The starting design is an antibody Fv modelled against the UPF0237 protein GT601_13760 from Acidaminobacter sp. Every structure and binding outcome here is a computed prediction, and none is a measurement.

Target sequence: MGAIQLKAVITVLGKDRPGIIAKIATALYEREVNIDDISQTIMQGLFTMVMIVDLGKLNTNIEELQAKMQEVENELGMQIRVKREEVFTAMHQI

Starting design: VH: QVQLLESGGKLVKPGGSLRLSCAASGFNFSSSYMIWIRQAPGKGLEWISYINPDGDEKIYADSLMGRFTISRDNAKNSLYLQMNSLRTEDTAVYYCARYQFTIDKETGQIEPYMHWGQGTLVTVSS VL: DIVMTQSPLSLPVTPGEPASISCRSSQSGPFLLLHFLLEWYLQKPGQSPQLLIYLGSNRASGVPDRFSGSGSGTDFTLKISRVEAEDAGVYYCMQLHNSRITFGGGTKVEIK

Folding the sequences together gives this model.
Amino acid sequence: MGAIQLKAVITVLGKDRPGIIAKIATALYEREVNIDDISQTIMQGLFTMVMIVDLGKLNTNIEELQAKMQEVENELGMQIRVKREEVFTAMHQI
Amino acid sequence: QVQLLESGGKLVKPGGSLRLSCAASGFNFSSSYMIWIRQAPGKGLEWISYINPDGDEKIYADSLMGRFTISRDNAKNSLYLQMNSLRTEDTAVYYCARYQFTIDKETGQIEPYMHWGQGTLVTVSS
Amino acid sequence: DIVMTQSPLSLPVTPGEPASISCRSSQSGPFLLLHFLLEWYLQKPGQSPQLLIYLGSNRASGVPDRFSGSGSGTDFTLKISRVEAEDAGVYYCMQLHNSRITFGGGTKVEIK
């Protein structure tokens, strides 16, 4: 039986500044959220980052995580969005 | 206010070289991200190259195979494209453009902004 | 470089009818999640291209609400709910990736 994975995509856009990754990663660490993959670049002066995170051991709930990301968004002046992602696993294939 | 004026386009023979210029005004050129885009007659848009404000990051479309060089002179508010080993398929209108993101100070909304020049025609023909 | 494939190449539309234009990215792997860096442009005859949609689905300032953008994975769609005569021109999708820009091949919308 293929595993049902609780994954989310976190997108971060905004003006490049110190501490962006550190603040987000700390919030995730405190909630026992594993970062499975990061893609980060600075394009045309815009910091862009996409994180794939594993919510399987989240020690709170998705609403609290989203509220925390809203706090980080406001603190940093960034656009941060948390989107639940359907996991495409071997159980979807013949 | 924002103005981008390309110049230097002309008829050249295959294998030749040509330098295009783009004069910028109405914005802070030295802090701006600049690109070149071309459009062959009756064809679509093709991105050519990118340069950051300091001029130390330059990226090119793979199709150019190292034949073109982007540069800038911030003291003269000017962007350049040096084109070497020209081929007939390089015939196009060449646009310089400013492409970067803005953040609305009141709403925090992020929006891309692209401002185009008028274009300069390069014709590569025997 | 990635390739952006648009379809159809030509789209004749009767005024008042809906229109749909698709764009597919050759991008693969983890970059599939960067679809929000997708833009749609309209180039009217004799004009520079104008921005319609950015970040996949946001309408640019001044763009009518009959234009909408959507996408999933590598597949993106621009929809016009009711085409007007002023919508004629060539539509391009564009993706920004690793500071590179790729345009789709274009879709010519003709009013018939």
């Amino acid at each position: 039986m293929g595993a049902i994975q609780l994954k989310a995509v976190i997108t971060v856009l905004g003006k490049d500044r110190p501490g962006i990754i550190a603040k987000i990663a700390t919030a995730l660490y405190e909630r026992e959220v594993n970062i499975d993959d990061i893609s980060q670049t600075i394009m045309q002066g815009l910091f862009t980052m996409v994180m794939i995170v594993d919510l399987g051991k989240l020690n709170t709930n998705i609403e609290e995580l989203q509220a925390k990301m809203q706090e980080v968004e406001n603190e940093l002046g960034m656009q941060i969005r948390v989107k639940r992602e359907e996991v495409f696993t071997a159980m979807h294939q013949i | 206010q924002v103005q981008l004026l390309e110049s230097g386009g002309k008829l050249v023979k295959p294998g030749g070289s040509l330098r295009l210029s783009c004069a910028a005004s109405g914005f802070n050129f030295s802090s701006s991200y600049m690109i070149w885009i071309r459009q062959a007659p009756g064809k679509g848009l093709e991105w050519i190259s990118y340069i950051n404000p300091d001029g130390d990051e330059k990226i090119y479309a793979d199709s150019l195979m190292g034949r073109f060089t982007i540069s800038r002179d911030n003291a003269k508010n000017s962007l350049y494209l040096q084109m070497n080993s020209l081929r007939t398929e390089d015939t196009a209108v060449y646009y310089c453009a400013r492409y970067q993101f803005t953040i609305d100070k009141e709403t925090g909304q992020i929006e891309p902004y692209m401002h185009w020049g008028q274009g300069t025609l390069v014709t590569v023909s025997s | 470089d990635i390739v952006m494939t648009q379809s159809p190449l030509s789209l004749p539309v009767t005024p008042g009818e809906p229109a749909s234009i698709s764009c597919r990215s050759s991008q693969s792997g983890p970059f599939l999640l960067l679809h929000f860096l997708l833009e749609w442009y309209l180039q009217k005859p004799g004009q520079s291209p104008q921005l319609l949609i950015y970040l996949g689905s946001n309408r640019a300032s001044g763009v009518p609400d009959r234009f909408s953008g959507s996408g999933s994975g590598t597949d993106f769609t621009l929809k016009i709910s009711r085409v007007e005569a002023e919508d004629a021109g060539v539509y391009y999708c564009m993706q920004l990736h690793n500071s590179r820009i790729t345009f789709g091949g274009g879709t010519k919308v003709e009013i018939k």

Residues are numbered sequentially along each chain, without an antibody numbering scheme. Heavy Tyr33, Tyr50, Tyr99 and Phe101 gather around Gln44 in a target loop. In CDR-H3, heavy Ile103 meets target Lys15, and heavy Ile110 rests on target Leu13 and Leu46. Light Leu33, Leu34, Phe36 and Leu37 of CDR-L1 cover the target's strands at Thr11, Leu13, Met43 and Val50, while light Leu96 touches Met43 and Gln44.

Q: What does heavy p.Ile35His + heavy p.Gly108Lys + light p.His35Phe do to the starting design?

A: It is predicted to boost binding and becomes the best design so far. Heavy Ile35 only grazed target Gln44, whereas histidine hydrogen-bonds to it. Heavy Gly108 had no steady contact, but lysine lies along target Glu73, Gly77, Met78 and Gln79, with a backbone hydrogen bond to Gln79. Light position 35 makes no steady contact with either side chain. The new polar contacts plausibly help, but the pose also shifts, and no single edit can be credited.

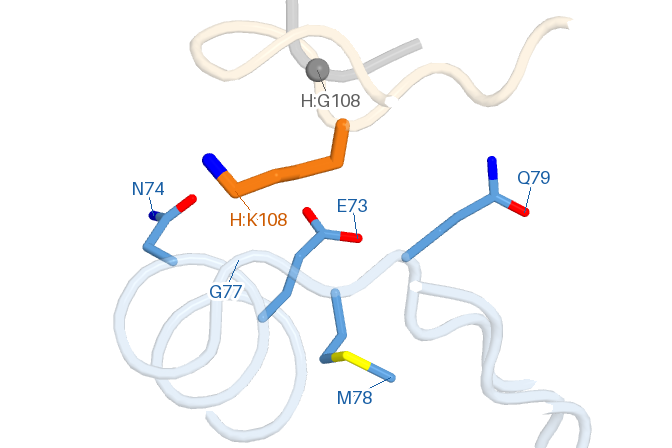
Heavy p.Gly108Lys, with the old residue gray, the new orange, and target Glu73, Asn74, Gly77, Met78 and Gln79 blue. In every panel, a dashed line is a polar contact in that particular model; the text follows the consensus of the predictions, so the two can differ.

Q: How does light p.Leu32Pro, in CDR-L1, compare with the best design so far?

A: Predicted affinity is about the same, and leucine stays. Proline keeps leucine's contact with target Val50 and adds Val9 and Phe88, while light Phe31 and Phe35 also gain contacts. Either nonpolar residue seems to suit this patch, and the longer contact list brings no clear advantage.

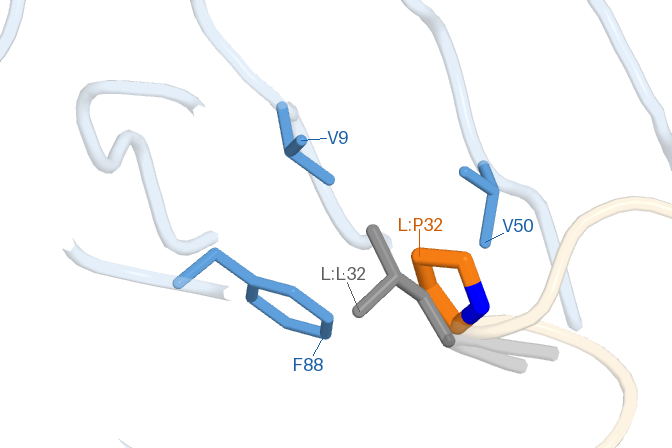
Light p.Leu32Pro beside target Val9, Val50 and Phe88.

Q: What follows from heavy p.Tyr33Trp + heavy p.Tyr50Trp + light p.Ser99Asn?

A: The calculation has no real preference, so the edits are not kept. Both tryptophans lie against target Gln44, as the tyrosines did. Light Asn99 rests on target Met43, which serine only brushed. Together, the larger side chains appear to be accommodated without adding much.

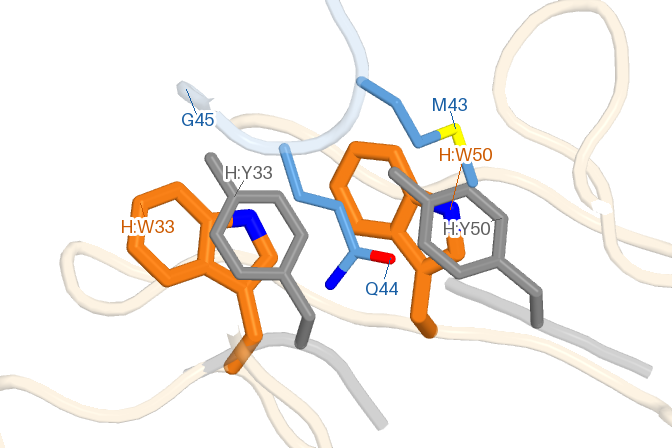
Heavy p.Tyr33Trp + p.Tyr50Trp near target Met43, Gln44 and Gly45.

Q: How does light p.Phe36His fare in CDR-L1?

A: Predicted affinity decreases, and phenylalanine is retained. It covered target Thr11 and Leu13, whereas histidine finds no steady partner. The pose moves, and heavy Lys108 loses its backbone bond to target Gln79. A smaller, more polar ring is probably a poor cover for this largely nonpolar strand surface.

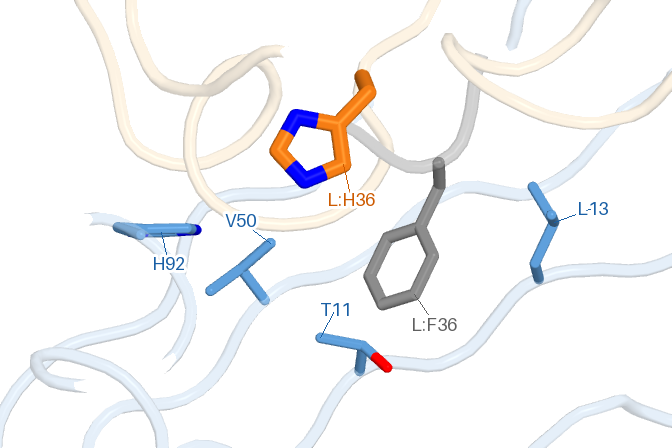
Light p.Phe36His with target Thr11, Leu13, Val50 and His92.

Q: What happens next door, with light p.Leu37Ile?

A: The mutant is disfavored by the calculation and set aside. Both isomers touch target Met43. Light Asn98 gains a hydrogen bond to target Thr41, but light Leu33 leaves target Thr48. Isoleucine branches close to the backbone and may disturb the loop, though the contacts do not settle the cause.

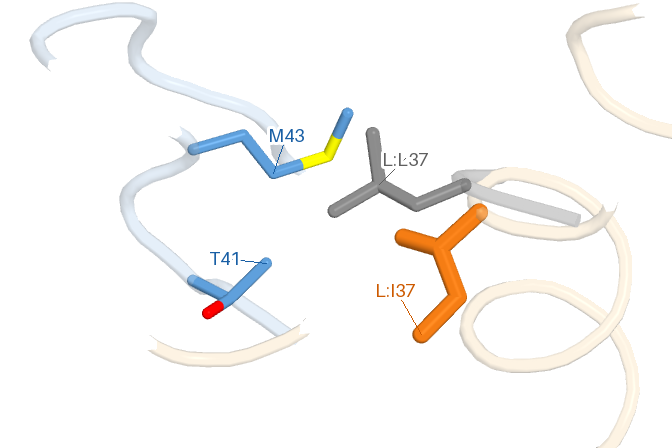
Light p.Leu37Ile near target Thr41 and Met43, with the old binder laid onto the new pose.

Q: In CDR-H3, what is the effect of heavy p.Lys108Arg?

A: It is predicted to diminish binding, so lysine stays. Arginine preserves the contacts with target Glu73, Gly77 and Met78 and the backbone bond to Gln79, but no longer packs against Gln79. Since both residues are positive, the difference probably lies in shape: lysine's slim tip may fit better than a broad guanidinium group.

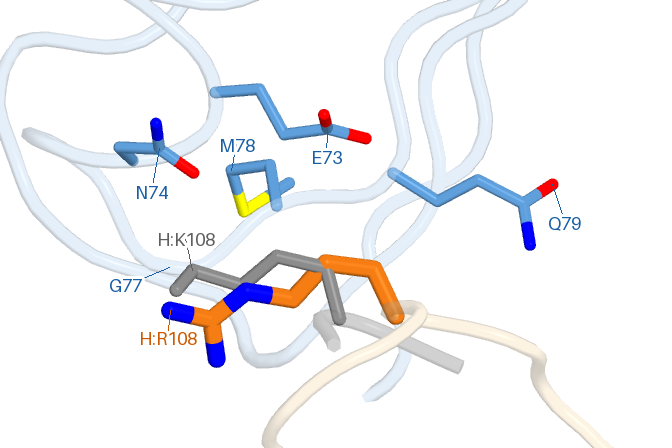
Heavy p.Lys108Arg among target Glu73, Asn74, Gly77, Met78 and Gln79.

Q: Where does light p.Pro30Leu leave the design?

A: Predicted affinity holds roughly level, and the edit is not adopted. The pose shifts, yet leucine sits against target Ser39 just as proline did. This contact does not seem to depend on proline's rigid ring.

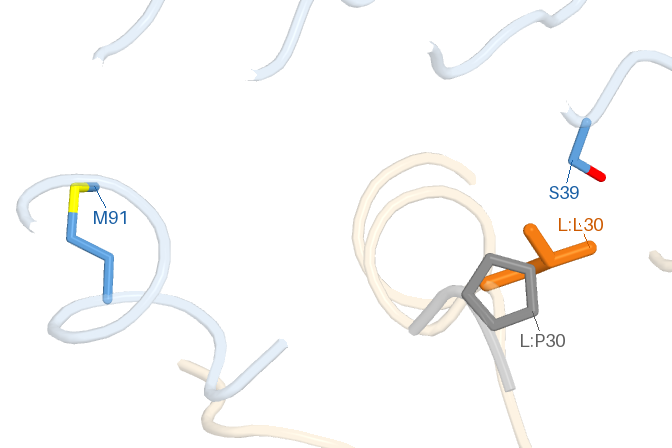
Light p.Pro30Leu with target Ser39 and Met91.

Q: How does the calculation treat heavy p.Ile110Arg, in CDR-H3?

A: It disfavors the mutant, which is dropped. Isoleucine spanned target Leu13 and Leu46. Arginine keeps Leu13 but gives up Leu46, hydrogen-bonding to the backbone of target Gly77 and, through its own backbone, to Gln79. Meanwhile heavy Lys108 loses its packing on target Glu73, Gly77 and Met78. The new bonds apparently fail to make up for a lost hydrophobic contact and a displaced neighbor.

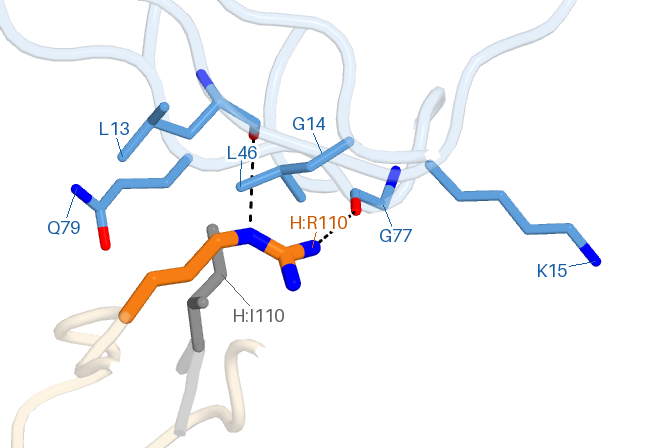
Heavy p.Ile110Arg near target Leu13, Leu46, Gly77 and Gln79.

Q: What comes of light p.Leu37Ser?

A: Predicted binding is essentially unchanged, and leucine remains. Serine hardly reaches target Met43, but light Phe36 picks up target Thr48 and Val50, perhaps compensating. With serine tolerated and isoleucine disfavored, this position seems to depend less on hydrophobic bulk than on leaving the loop room to settle.

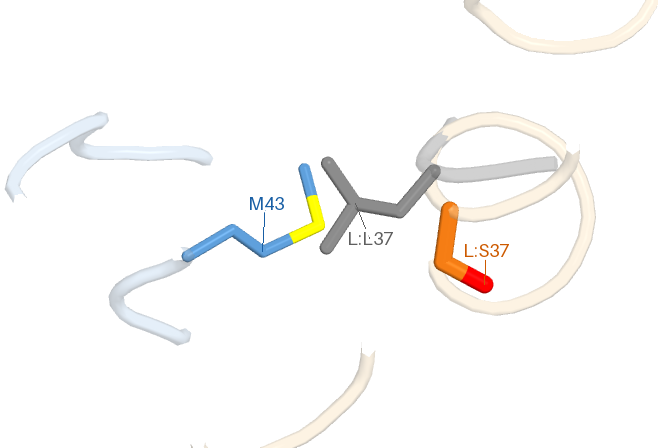
Light p.Leu37Ser beside target Met43, with the old binder laid onto the new pose.

Q: What does heavy p.Ile103Asp do in CDR-H3?

A: Predicted affinity decreases, so the edit is discarded. Isoleucine lay against target Gly14 and Lys15. Aspartate might be expected to pair with that lysine, but it only skims it. The pose changes, and heavy Lys108 stops packing on target Met78 and Gln79. Nonpolar contact seems more useful here than a charge that forms no salt bridge.

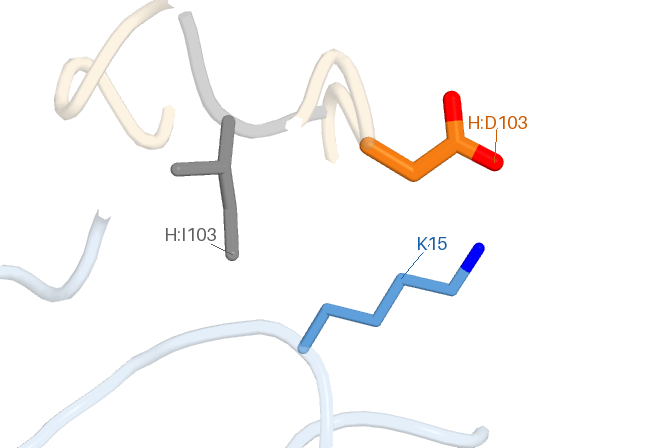
Heavy p.Ile103Asp near target Lys15, with the old binder laid onto the new pose.

Q: What is the result of heavy p.Tyr33Gln + light p.Gly29Leu + light p.Phe31Tyr?

A: The calculation strongly disfavors this mutant, and it is abandoned. The complex cannot be modelled with confidence, so no new contacts can be read. Heavy Tyr33 had leaned on target Gln44, while neither light residue had a steady contact. Losing that ring or a flexible glycine could matter, but the three edits cannot be separated.

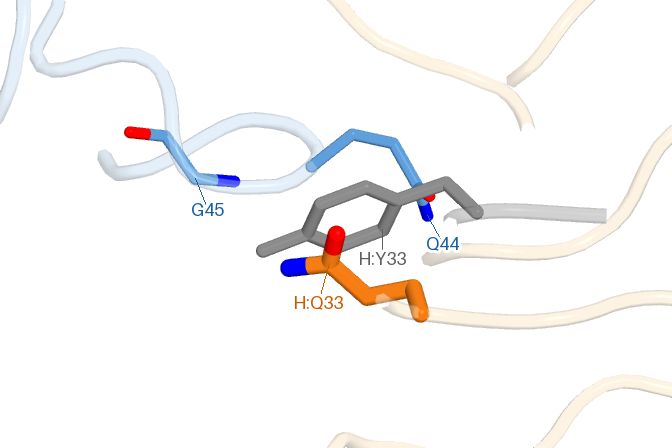
Heavy p.Tyr33Gln with target Gln44 and Gly45.

Q: In CDR-L3, how does light p.His97Tyr turn out?

A: Predicted affinity increases, making this the best design so far. Histidine was only just in touch with target Met43, whereas tyrosine settles on Thr41 in the same strand. Light Phe35 also gains target His92, though light Leu33 loses Thr48. The longer aromatic side chain probably reaches surface that histidine left uncovered.

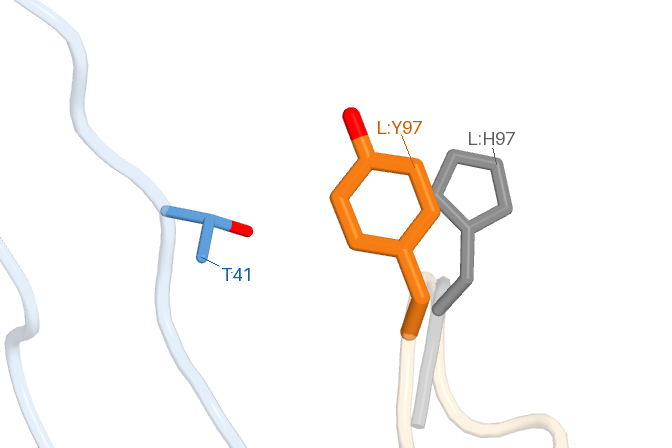
Light p.His97Tyr beside target Thr41, with the old binder laid onto the new pose.

Q: What about light p.Ile101Leu, farther along that loop?

A: The edit is predicted to diminish binding and is not carried forward. Neither residue has a steady target contact, yet light Leu37 loses target Thr41 and light Leu96 loses Gln44. The effect is presumably indirect, with isoleucine helping to position the residues that do touch.

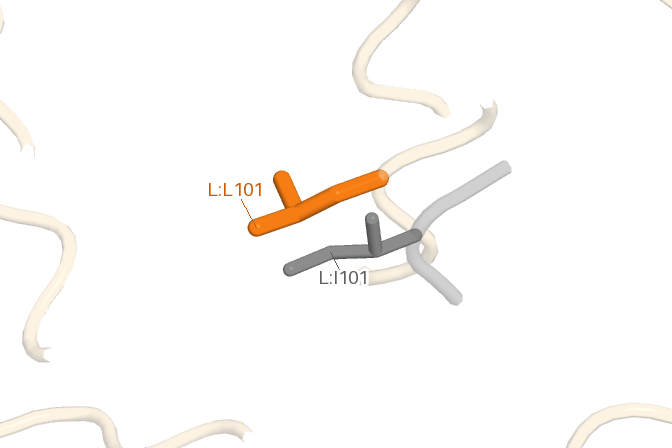
Light p.Ile101Leu, with no target residue close enough to be drawn.

Q: How does heavy p.Ile110Leu compare?

A: Predicted affinity decreases sharply, and isoleucine stays. Leucine holds target Leu13 and makes a backbone hydrogen bond to Gln79, but misses Leu46. Heavy Lys108 loses both target Met78 and its own backbone bond to Gln79, and heavy Phe101 comes off target Met43. As with arginine, Leu46 is lost and Lys108 is disturbed, suggesting that isoleucine's exact shape organizes this part of CDR-H3.

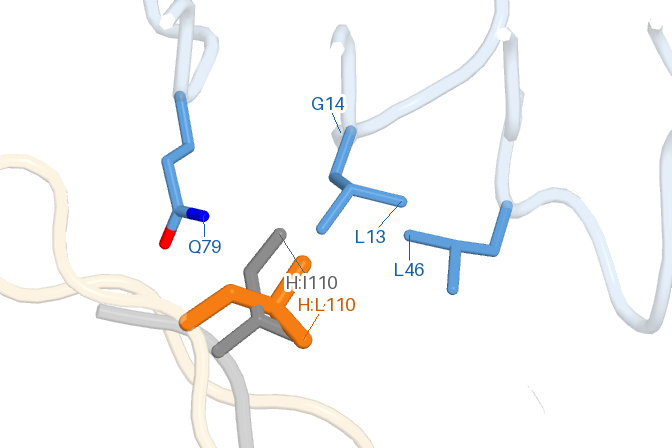
Heavy p.Ile110Leu among target Leu13, Gly14, Leu46 and Gln79.

Q: At the base of CDR-H3, what does heavy p.Tyr99Ser do?

A: It is favored by the calculation and takes over as the best design so far. Tyrosine pressed against target Gln44, whereas serine hydrogen-bonds to it. Heavy Tyr50 eases away from Gln44, heavy Tyr33 regains target Gly45, and heavy Ile103 reaches target Met78 and Gln79. A small hydroxyl side chain likely satisfies the glutamine's amide while relieving crowding around it.

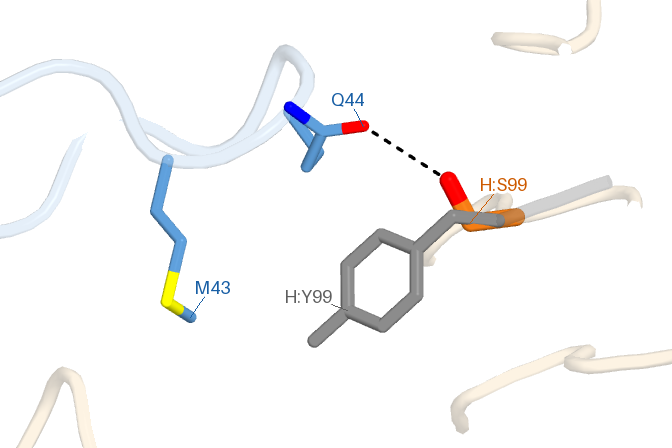
Heavy p.Tyr99Ser next to target Met43 and Gln44.

Q: What follows from heavy p.Tyr50Phe, in CDR-H2?

A: This mutant is disfavored by the calculation, so tyrosine is kept. Phenylalanine sits more closely against target Gln44, which tyrosine now only grazes, but the hydrogen bond from heavy His35 to Gln44 disappears. Heavy Phe101 also loses target Met43, and heavy Ile103 loses Gln79. The earlier tryptophan, tolerated alongside other edits, also carries a polar group, so a wholly nonpolar ring may upset the arrangement around the glutamine.

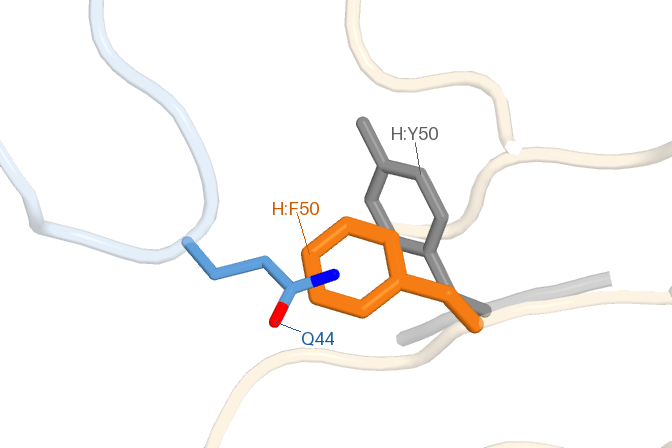
Heavy p.Tyr50Phe beside target Gln44.

Q: How does heavy p.Pro112Ile + light p.Pro30Ile + light p.Phe36Ile fare?

A: Predicted affinity decreases, and none of the edits is kept. Heavy Ile112 just brushes target Met43, where proline had no steady contact, and light Ile30 stays on target Ser39. Light Phe36 had rested on target Thr11 and Phe88, but isoleucine only skims the nearby strands. Heavy Ile110 also loses target Leu46. Losing the phenyl ring may contribute, as the histidine mutant suggested, but removing the prolines could matter too.

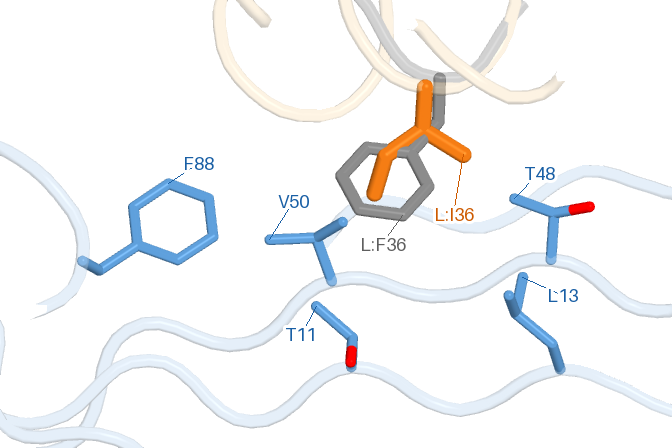
Light p.Phe36Ile with target Thr11, Leu13, Thr48, Val50 and Phe88.

Q: What is the effect of heavy p.Thr107Asn, in CDR-H3?

A: Predicted binding stays about where it was, and threonine remains. Threonine made only glancing contact with target Arg81, while asparagine forms a backbone hydrogen bond to it. That bond needs no particular side chain, and it brings no evident gain.

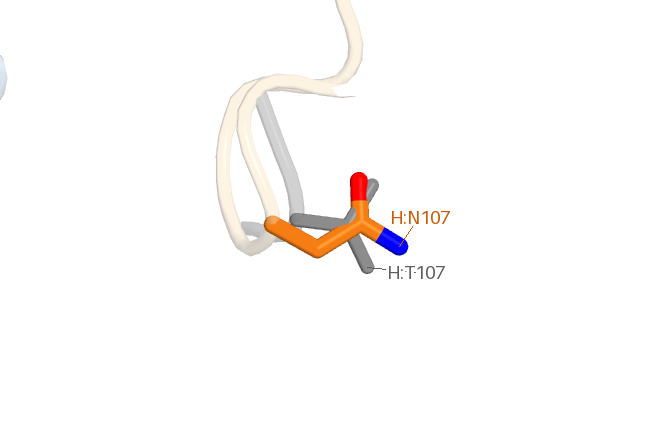
Heavy p.Thr107Asn, with no target residue near enough to be shown.

The best design overall carries heavy p.Ile35His + p.Tyr99Ser + p.Gly108Lys and light p.His35Phe + p.His97Tyr. Its predicted binding is far better than that of the starting design, and its interface is modelled with confidence.

Final design: VH: QVQLLESGGKLVKPGGSLRLSCAASGFNFSSSYMHWIRQAPGKGLEWISYINPDGDEKIYADSLMGRFTISRDNAKNSLYLQMNSLRTEDTAVYYCARSQFTIDKETKQIEPYMHWGQGTLVTVSS VL: DIVMTQSPLSLPVTPGEPASISCRSSQSGPFLLLFFLLEWYLQKPGQSPQLLIYLGSNRASGVPDRFSGSGSGTDFTLKISRVEAEDAGVYYCMQLYNSRITFGGGTKVEIK

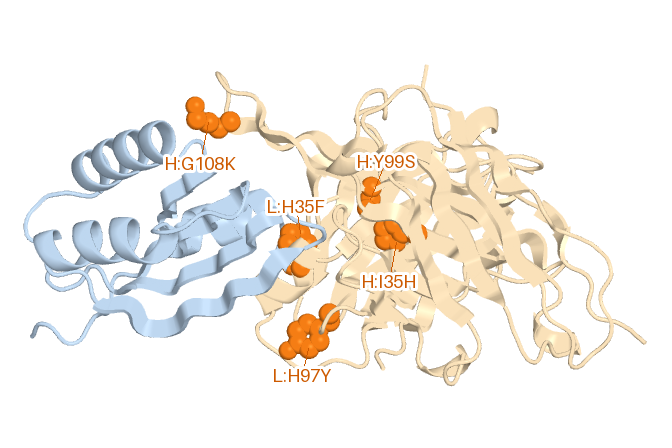
The whole final complex, with the target pale blue, the binder pale orange, and side chains that differ from the start as orange spheres.

Around target Gln44, the predictions favor hydrogen-bonding partners at heavy His35 and Ser99, with the tyrosines at heavy 33 and 50 left in place. In CDR-H3, they favor heavy Ile110 on target Leu13 and Leu46, and nonpolar heavy Phe101 and Ile103 on target Met43, Leu46 and Met78. Heavy 108 does best with lysine, which runs along target Glu73 and Gly77 to Gln79 and, in the final model, hydrogen-bonds to Asn74 and Gln79.

On the light chain, the predictions favor a largely nonpolar CDR-L1 over the target's strands, especially Phe36 against target Thr11 and Phe88. They also favor light Tyr97 near target Thr41 and light Ile101 in an apparent supporting role. Light 30 and 32 and heavy 107 tolerate the single edits tried.

The calculation argues against a charge at heavy 103 or 110, histidine at light 36, and edits that dislodge heavy Lys108 or break the hydrogen bonds to target Gln44. Even conservative swaps call for care: leucine at heavy 110 or light 101, isoleucine at light 37, arginine at heavy 108 and phenylalanine at heavy 50 all lower predicted affinity.